Engineer: An aspartate sits just ahead of a run of glycines in a loop at this site. The target is an auto-transporter adhesin head GIN domain-containing protein from a Bacteroidota bacterium, or possibly one domain of it.

The target sequence is: MIFYKPFRITLAILAGLLFLTSCEPEGENVNFTAEEMVGTYNCAEKSQVYSSSNYEVIVSKSAASSSQITVENFYQLGISASVKVNINGSDLIIPKQVVNNITISGDGVIISKSRMNLNYTADDGGGVVDVVSGGLSK

The starting minibinder, 79 residues long, is: NNLEQEERVVRMQMKMSMARADYRRQQAQGQQQGEQFDFEQEEPTEEQIEEFFQSMTPAEQERFLELLERLLELQRQRQ

The predicted pose of the binder on its target:
Amino acid sequence: MIFYKPFRITLAILAGLLFLTSCEPEGENVNFTAEEMVGTYNCAEKSQVYSSSNYEVIVSKSAASSSQITVENFYQLGISASVKVNINGSDLIIPKQVVNNITISGDGVIISKSRMNLNYTADDGGGVVDVVSGGLSK
Amino acid sequence: NNLEQEERVVRMQMKMSMARADYRRQQAQGQQQGEQFDFEQEEPTEEQIEEFFQSMTPAEQERFLELLERLLELQRQRQ
Repeated sequence: MIFYKPFRITLAILAGLLFLTSCEPEGENVNFTAEEMVGTYNCAEKSQVYSSSNYEVIVSKSAASSSQITVENFYQLGISASVKVNINGSDLIIPKQVVNNITISGDGVIISKSRMNLNYTADDGGGVVDVVSGGLSK
Repeated sequence: NNLEQEERVVRMQMKMSMARADYRRQQAQGQQQGEQFDFEQEEPTEEQIEEFFQSMTPAEQERFLELLERLLELQRQRQ
């Protein structure tokens, strides 16, 4: 039986609205890509253990994903020491990982294409876990 | 020069090791009792380094000696 009321039109509009809702673009929270964040940054950090420090890190795109960056010289562990950081919108996740016998984990936020903040722990297994907060700017 | 940068990193890692040992000591004594060594303003003397080393765990001591051996090799490579 064909329904002449706008029931079928209403269903089509509702189905279309479901697709539009799933395709809603960003408004204010920009989704950052790894490529956008690439560069050489100054890292200014505060550590519970060694107080404050300023040093250079190199941020590159991970070959594995357009939403993952690699930070070289992380925690001043040297140019060959790199930490993987996942980008989720403007949020950063530092998965628990071991670099130069230091266990690193934490999170952060991307402020702009040239600035991000990190908060992480660095555990060398000796009974002291360093707690670090830092800003990267290029 | 990669050797100079590598030496700076090794020296920084040795400072971090000593800073952790000092931090542990300060926590055990309570923060009002001890003056924390300021690794940003001063270089520790050989006697102070030995004191820090003796307060490290065996695992920390092993890592510190590995760093020292690497430092000495880097210095030799630079002559």

Analyst: That aspartate is the target's D124. Every structure and binding effect we discuss is computed, and none is measured. Each round changes a binder residue in the parent, the best design so far.

Engineer: Does Y23L weaken or strengthen the binder's association with the target?

Analyst: It weakens it greatly in the prediction. Y23, on helix 1, rests against the target's V49 and V128, and with leucine no reliable placement emerges. The smaller side chain probably cannot cover both valines as the ring does.

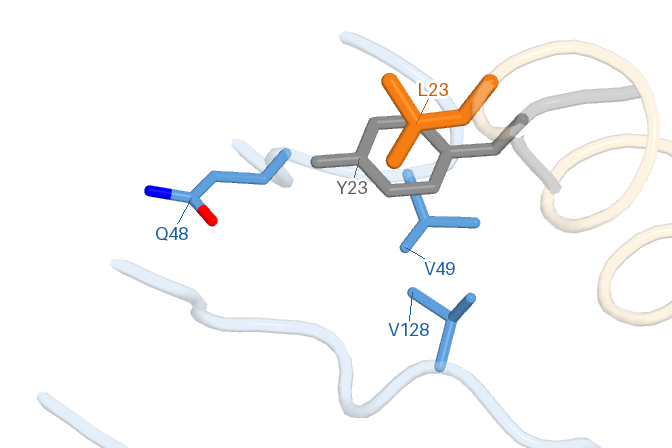
Y23L near target Q48, V49 and V128, with the old side chain gray, the new one orange and target residues blue. Dashes in these pictures mark polar contacts in a single prediction; the text counts only contacts that most of the models share.

Engineer: Would R20L tighten or loosen the grip?

Analyst: Loosen it sharply, as modelled. R20, on helix 1, forms a salt bridge with target D124, hydrogen-bonds to Y75 and the backbone of A122 and V128, and leans on V49 and V128. Leucine offers neither charge nor side-chain hydrogen bonds, which may be why its position on the target is unresolved.

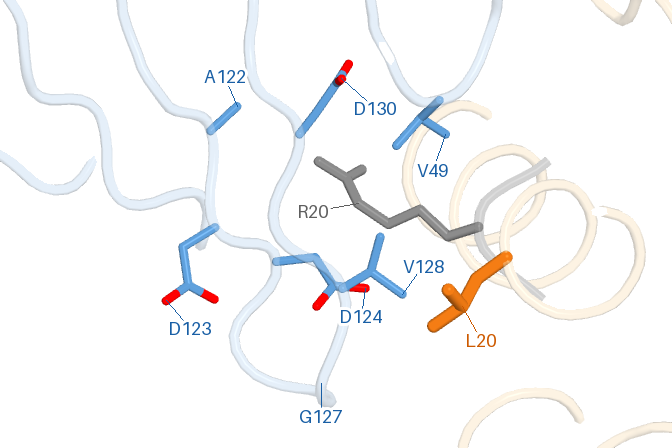
R20L with target V49, A122, D124 and V128.

Engineer: Does M12L still hold on as well as before?

Analyst: No, it is predicted to hold far less well. M12, on helix 1, lies against target Q76, and the variant has no dependable bound arrangement. Branched leucine may fit poorly where flexible methionine adapts, though that contact hardly explains so large a loss.

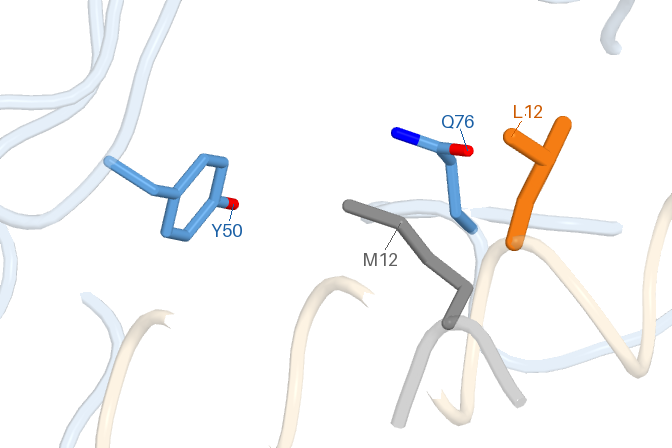
M12L beside target Y50 and Q76.

Engineer: Is the association weaker or stronger with R20K?

Analyst: Much weaker, by prediction, and the placement is again uncertain. Lysine keeps the charge, but its amine cannot spread hydrogen bonds as arginine's flat guanidinium group does. Taken with leucine, this suggests the network around target D124 needs geometry as well as charge.

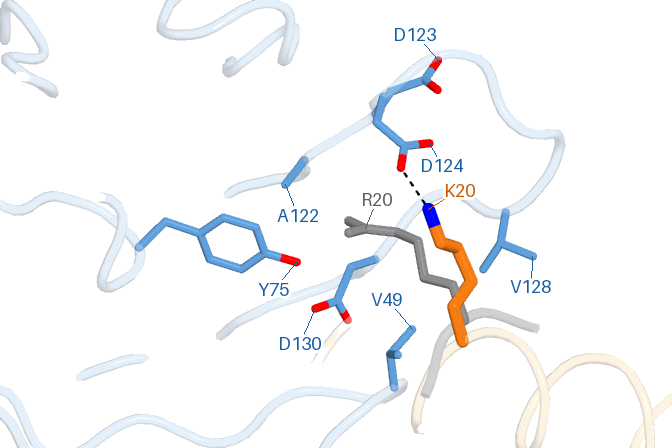
R20K among target Y75, A122, D124 and V128.

Engineer: Would Q36M tighten or loosen the hold?

Analyst: Loosen it, in the model. Q36, in a binder loop, only grazes target V49, and methionine merely brushes Q48 and V49. Binder E40 gains contact with target S52, while E60 leaves G126. Methionine seems to give up a polar group without finding a hydrophobic seat.

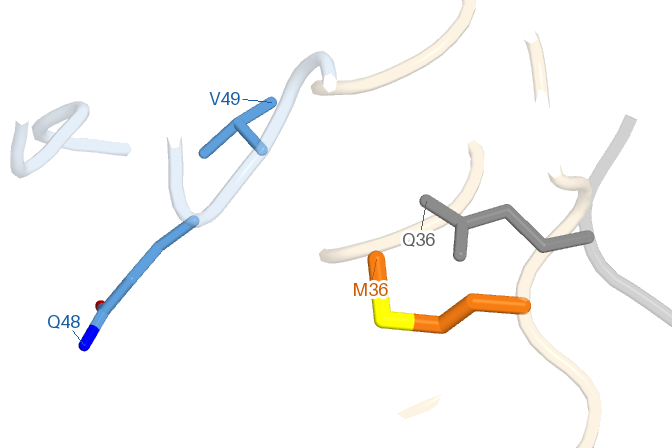
Q36M next to target Q48 and V49.

Engineer: Does R24Y hold the target as well as the parent?

Analyst: No, the computed hold is far poorer. R24, on helix 1, hydrogen-bonds to the target's G126 backbone and touches V128. The variant cannot be placed with confidence, perhaps because a rigid ring cannot follow arginine's path to that backbone.

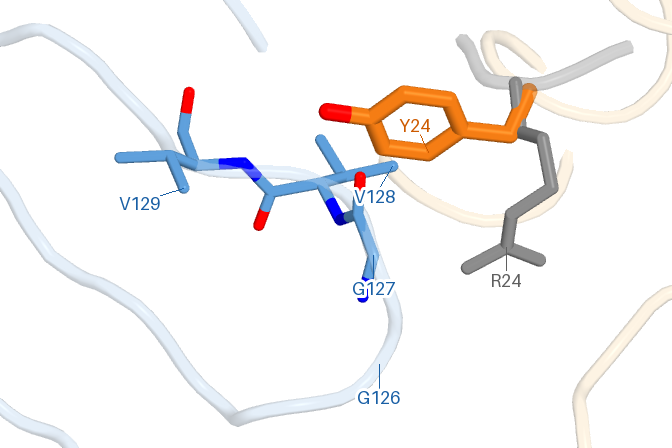
R24Y, laid onto the earlier design's pose, with target G126, G127, V128 and V129.

Engineer: Does V9P weaken or strengthen the association?

Analyst: It strengthens the predicted association and becomes the parent. Both valine and proline at this helix 1 position sit against target G78, and binder R63 loses its salt bridge to D124. Those contacts do not explain the gain, especially as proline usually disrupts a helix.

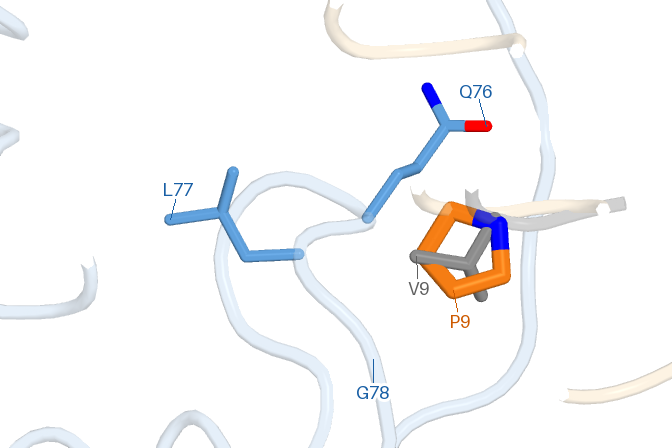
V9P facing target Q76, L77 and G78.

Engineer: Would F39I make the grip tighter or looser?

Analyst: Tighter, as computed, so it joins P9 in the parent. F39, in the binder loop, has no lasting target contact, whereas isoleucine settles against Y50. New hydrogen bonds also link binder R8 to target Q76, Q13 to the Q76 backbone, and Q36 to the S47 backbone. The more compact hydrophobic side chain may let the loop seat better.

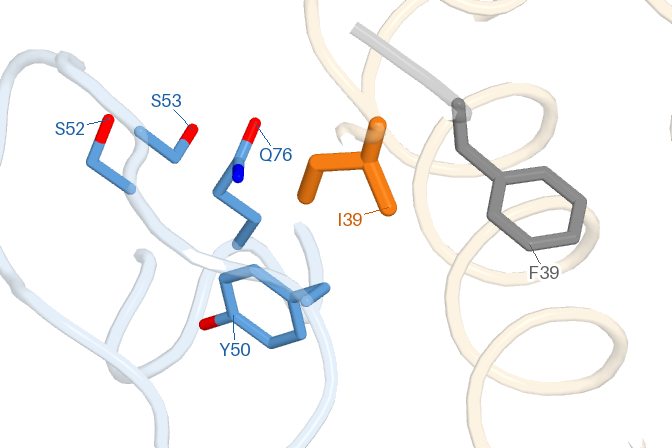
F39I with target Y50, S52, S53 and Q76.

Engineer: With P9A, does the binder hold on as well as before?

Analyst: Yes, and even better by prediction, so the parent now carries A9 and I39. Proline presses on target G78, while alanine only skims N73, Q76, L77 and G78. Binder Q5 now meets I79, and E6 meets G78 and bonds to the S80 backbone, although the R8 bond to Q76 and the A19 contact with Y50 go. Being small and helix-friendly, alanine may let helix 1 lie closer than valine or proline does.

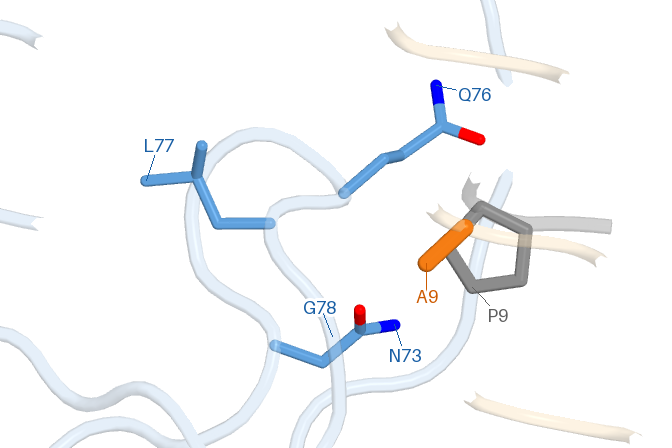
P9A near target N73, Q76, L77 and G78.

Engineer: Does R20F weaken or strengthen binding?

Analyst: It weakens modelled binding greatly. The ring touches target V49, Y75, D124, V128 and D130, but arginine's salt bridge and hydrogen bonds vanish. Binder Q13 gains a bond to the L77 backbone, while Q5 and E6 slip off I79. Filling the space appears insufficient, as none of the three replacements reproduces arginine's polar network.

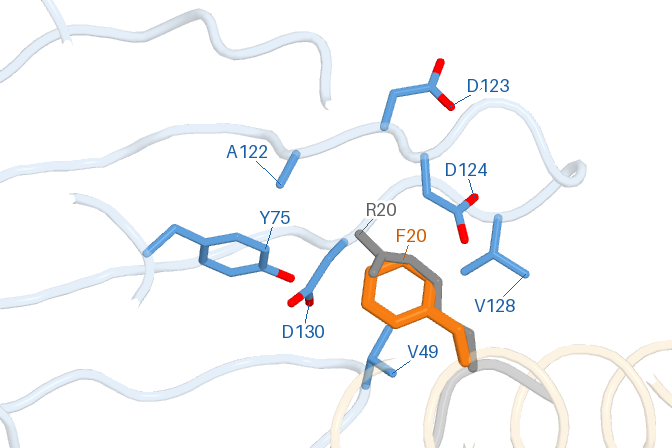
R20F surrounded by target V49, Y75, D124, V128 and D130.

Engineer: Would F37N tighten or loosen the grip?

Analyst: Loosen it, the prediction says. F37, in the binder loop, lightly touches target V49 and Y50, and asparagine is just as marginal against Y50 and S51. Binder Q36 loses S51 and its bond to the Q48 backbone, and T57 loses its bond to the G126 backbone. The ring may help shape the loop for its neighbour.

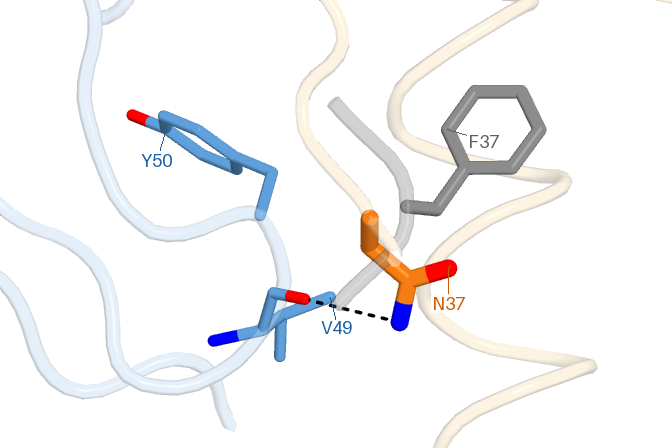
F37N alongside target V49 and Y50.

Engineer: Does R63A still hold on as well?

Analyst: No, it is expected to hold much less well. R63, on helix 3, lies against target I102 and D124, and alanine keeps neither contact. The salt bridge is already absent in this parent, so the loss probably reflects arginine's reach, and perhaps its charge near an acidic loop.

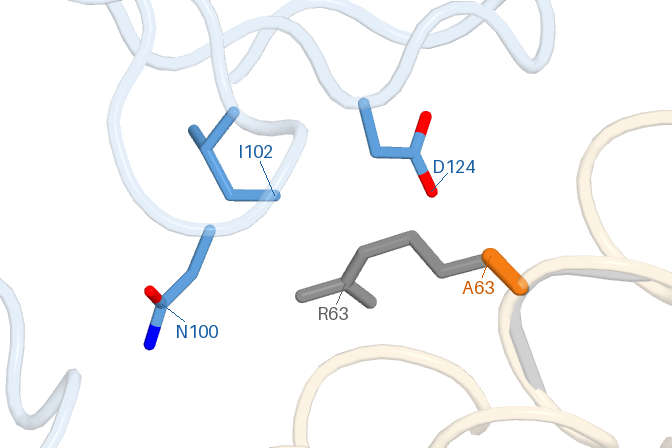
R63A opposite target N100, I102 and D124.

Engineer: Is the association weaker or stronger with A19E?

Analyst: Weaker, as modelled. A19, on helix 1, sits just within reach of target V49 and Y50. Glutamate makes fuller contact with Y50, but binder M16 loses Q76. The extra bulk may nudge the helix out of place, and neither target residue offers a complementary charge.

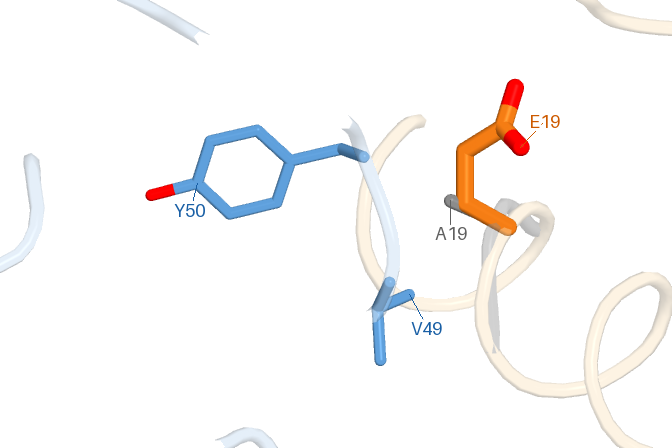
A19E beside target V49 and Y50.

Engineer: Would R70E tighten or loosen the hold?

Analyst: Loosen it considerably, by computation. Neither side chain at this helix 3 position keeps a target contact, yet binder E6 loses a hydrogen bond to target S80, and T57 its bond to the G126 backbone. Reversing a charge near an acidic target patch could matter, but local contacts leave the result unexplained.

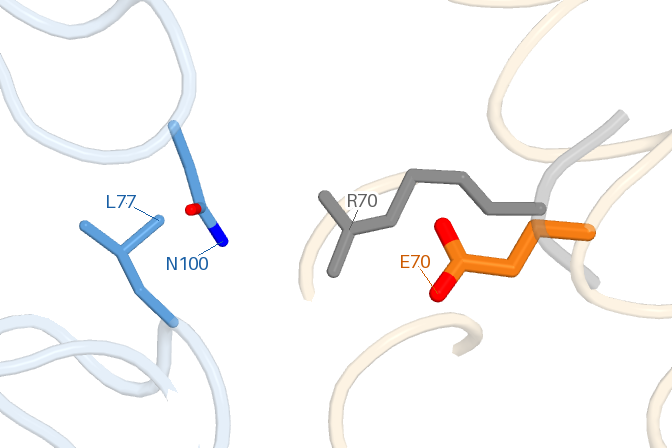
R70E with target L77 and N100.

Engineer: Does E66K hold the target as well as before?

Analyst: Yes, about as well in the prediction, and the parent stays as it is. E66, on helix 3, only brushes target N101, and lysine makes no persistent contact. This peripheral position seems to tolerate either charge.

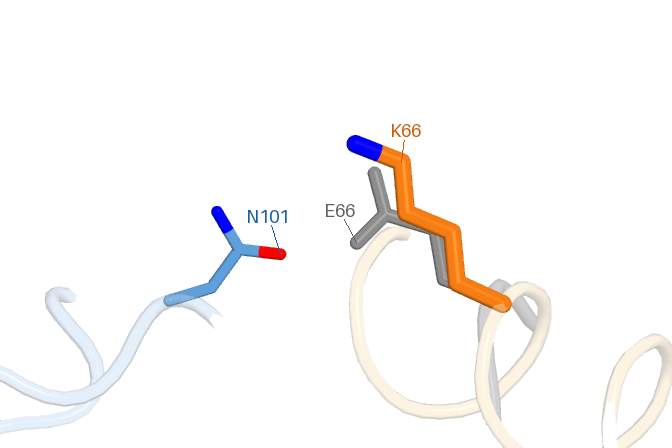
E66K near target N101.

Engineer: Does E6I weaken or strengthen the association?

Analyst: It weakens the predicted association severely. E6, early in helix 1, nestles against target G78 and I79, and hydrogen-bonds to S80 and the backbone of I79 and S80. Isoleucine keeps none of this, and binder N2 and Q5 also leave I79. The carboxylate likely pins this end of the helix by accepting hydrogen bonds.

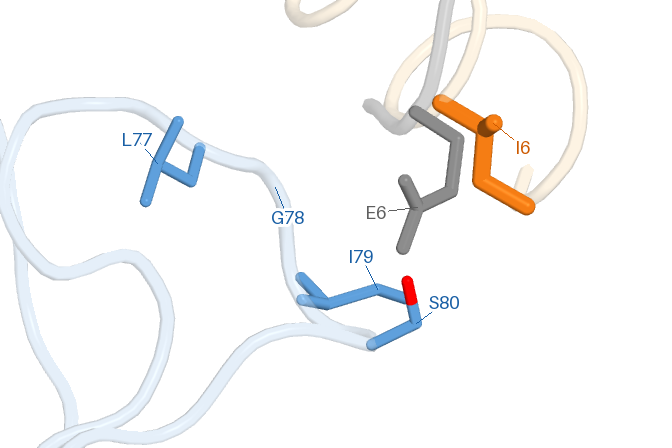
E6I with target L77, G78, I79 and S80.

Engineer: Would A19V tighten or loosen the grip?

Analyst: Loosen it a great deal, in the model. Valine presses on target V49 and Y50 where alanine only skims them, but binder N2 loses I79, and E6 loses G78 and its bond to the I79 backbone. As with glutamate, added contact here comes with losses elsewhere, suggesting too little room for a larger residue.

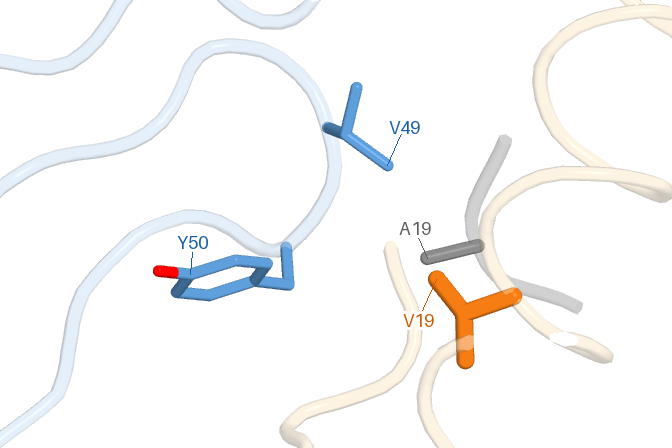
A19V against target V49 and Y50.

Engineer: Does Q13L still hold on as well as the parent?

Analyst: No, its computed hold is far weaker. Q13, on helix 1, hydrogen-bonds to the target backbone at Y75 and Q76 and touches L77. Leucine keeps L77 and adds I102 but forfeits those bonds, while binder N2 and Q5 lose I79 and E6 loses G78. Hydrophobic contact apparently cannot replace the amide's backbone bonds.

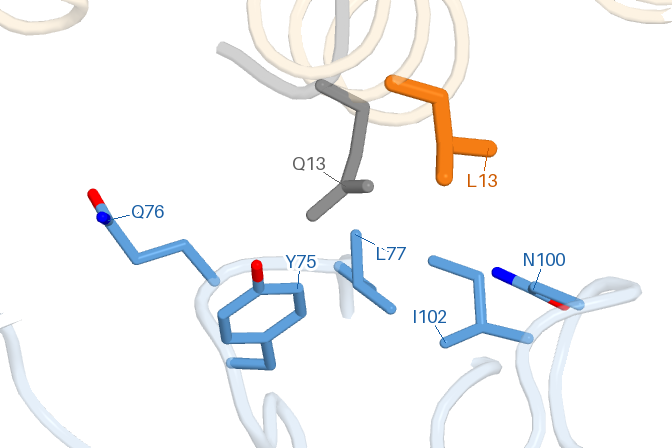
Q13L among target Y75, Q76, L77 and I102.

Engineer: Which design comes out best overall?

Analyst: V9A+F39I, with alanine reached by way of proline. It is predicted to bind far better than the start, and its interface is modelled with confidence.

Its sequence is: NNLEQEERAVRMQMKMSMARADYRRQQAQGQQQGEQFDIEQEEPTEEQIEEFFQSMTPAEQERFLELLERLLELQRQRQ

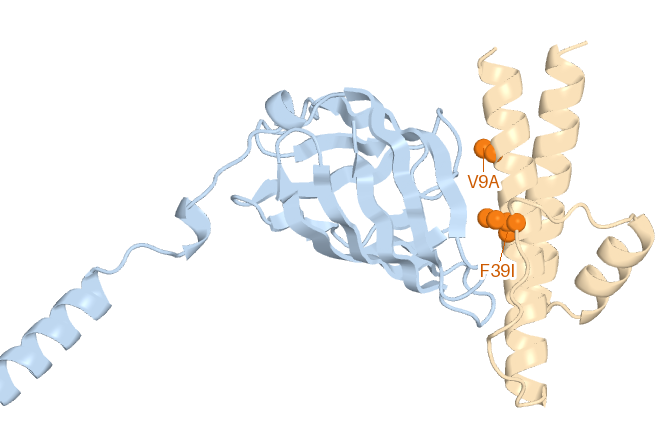
The whole final complex, with the target pale blue, the binder pale orange and side chains that differ from the start as orange spheres.

Engineer: So what does this target want from a binder?

Analyst: The predictions favor a helix 1 anchored by precise polar contacts: R20 at target D124, Y75 and the nearby backbone, Q13 at the Y75 and Q76 backbone, and E6 at I79 and S80. They also favor the Y23 ring over target V49 and V128, and M12 against Q76. Binder R24 is best kept, although it makes no steady contact in the final model.

Small alanine is preferred at binder positions 9 and 19. In the loop, the models favor I39 against target Y50, with Q36 and F37 retained. On helix 3, they favor the long R63 across target I102 and D124, and arginine over glutamate at 70, while 66 accepts either charge.

The changes to avoid, by these predictions, are hydrophobic replacements for the polar anchors, lysine as a stand-in for R20, and extra bulk at 19, where a closer local contact comes with a poorer fit overall.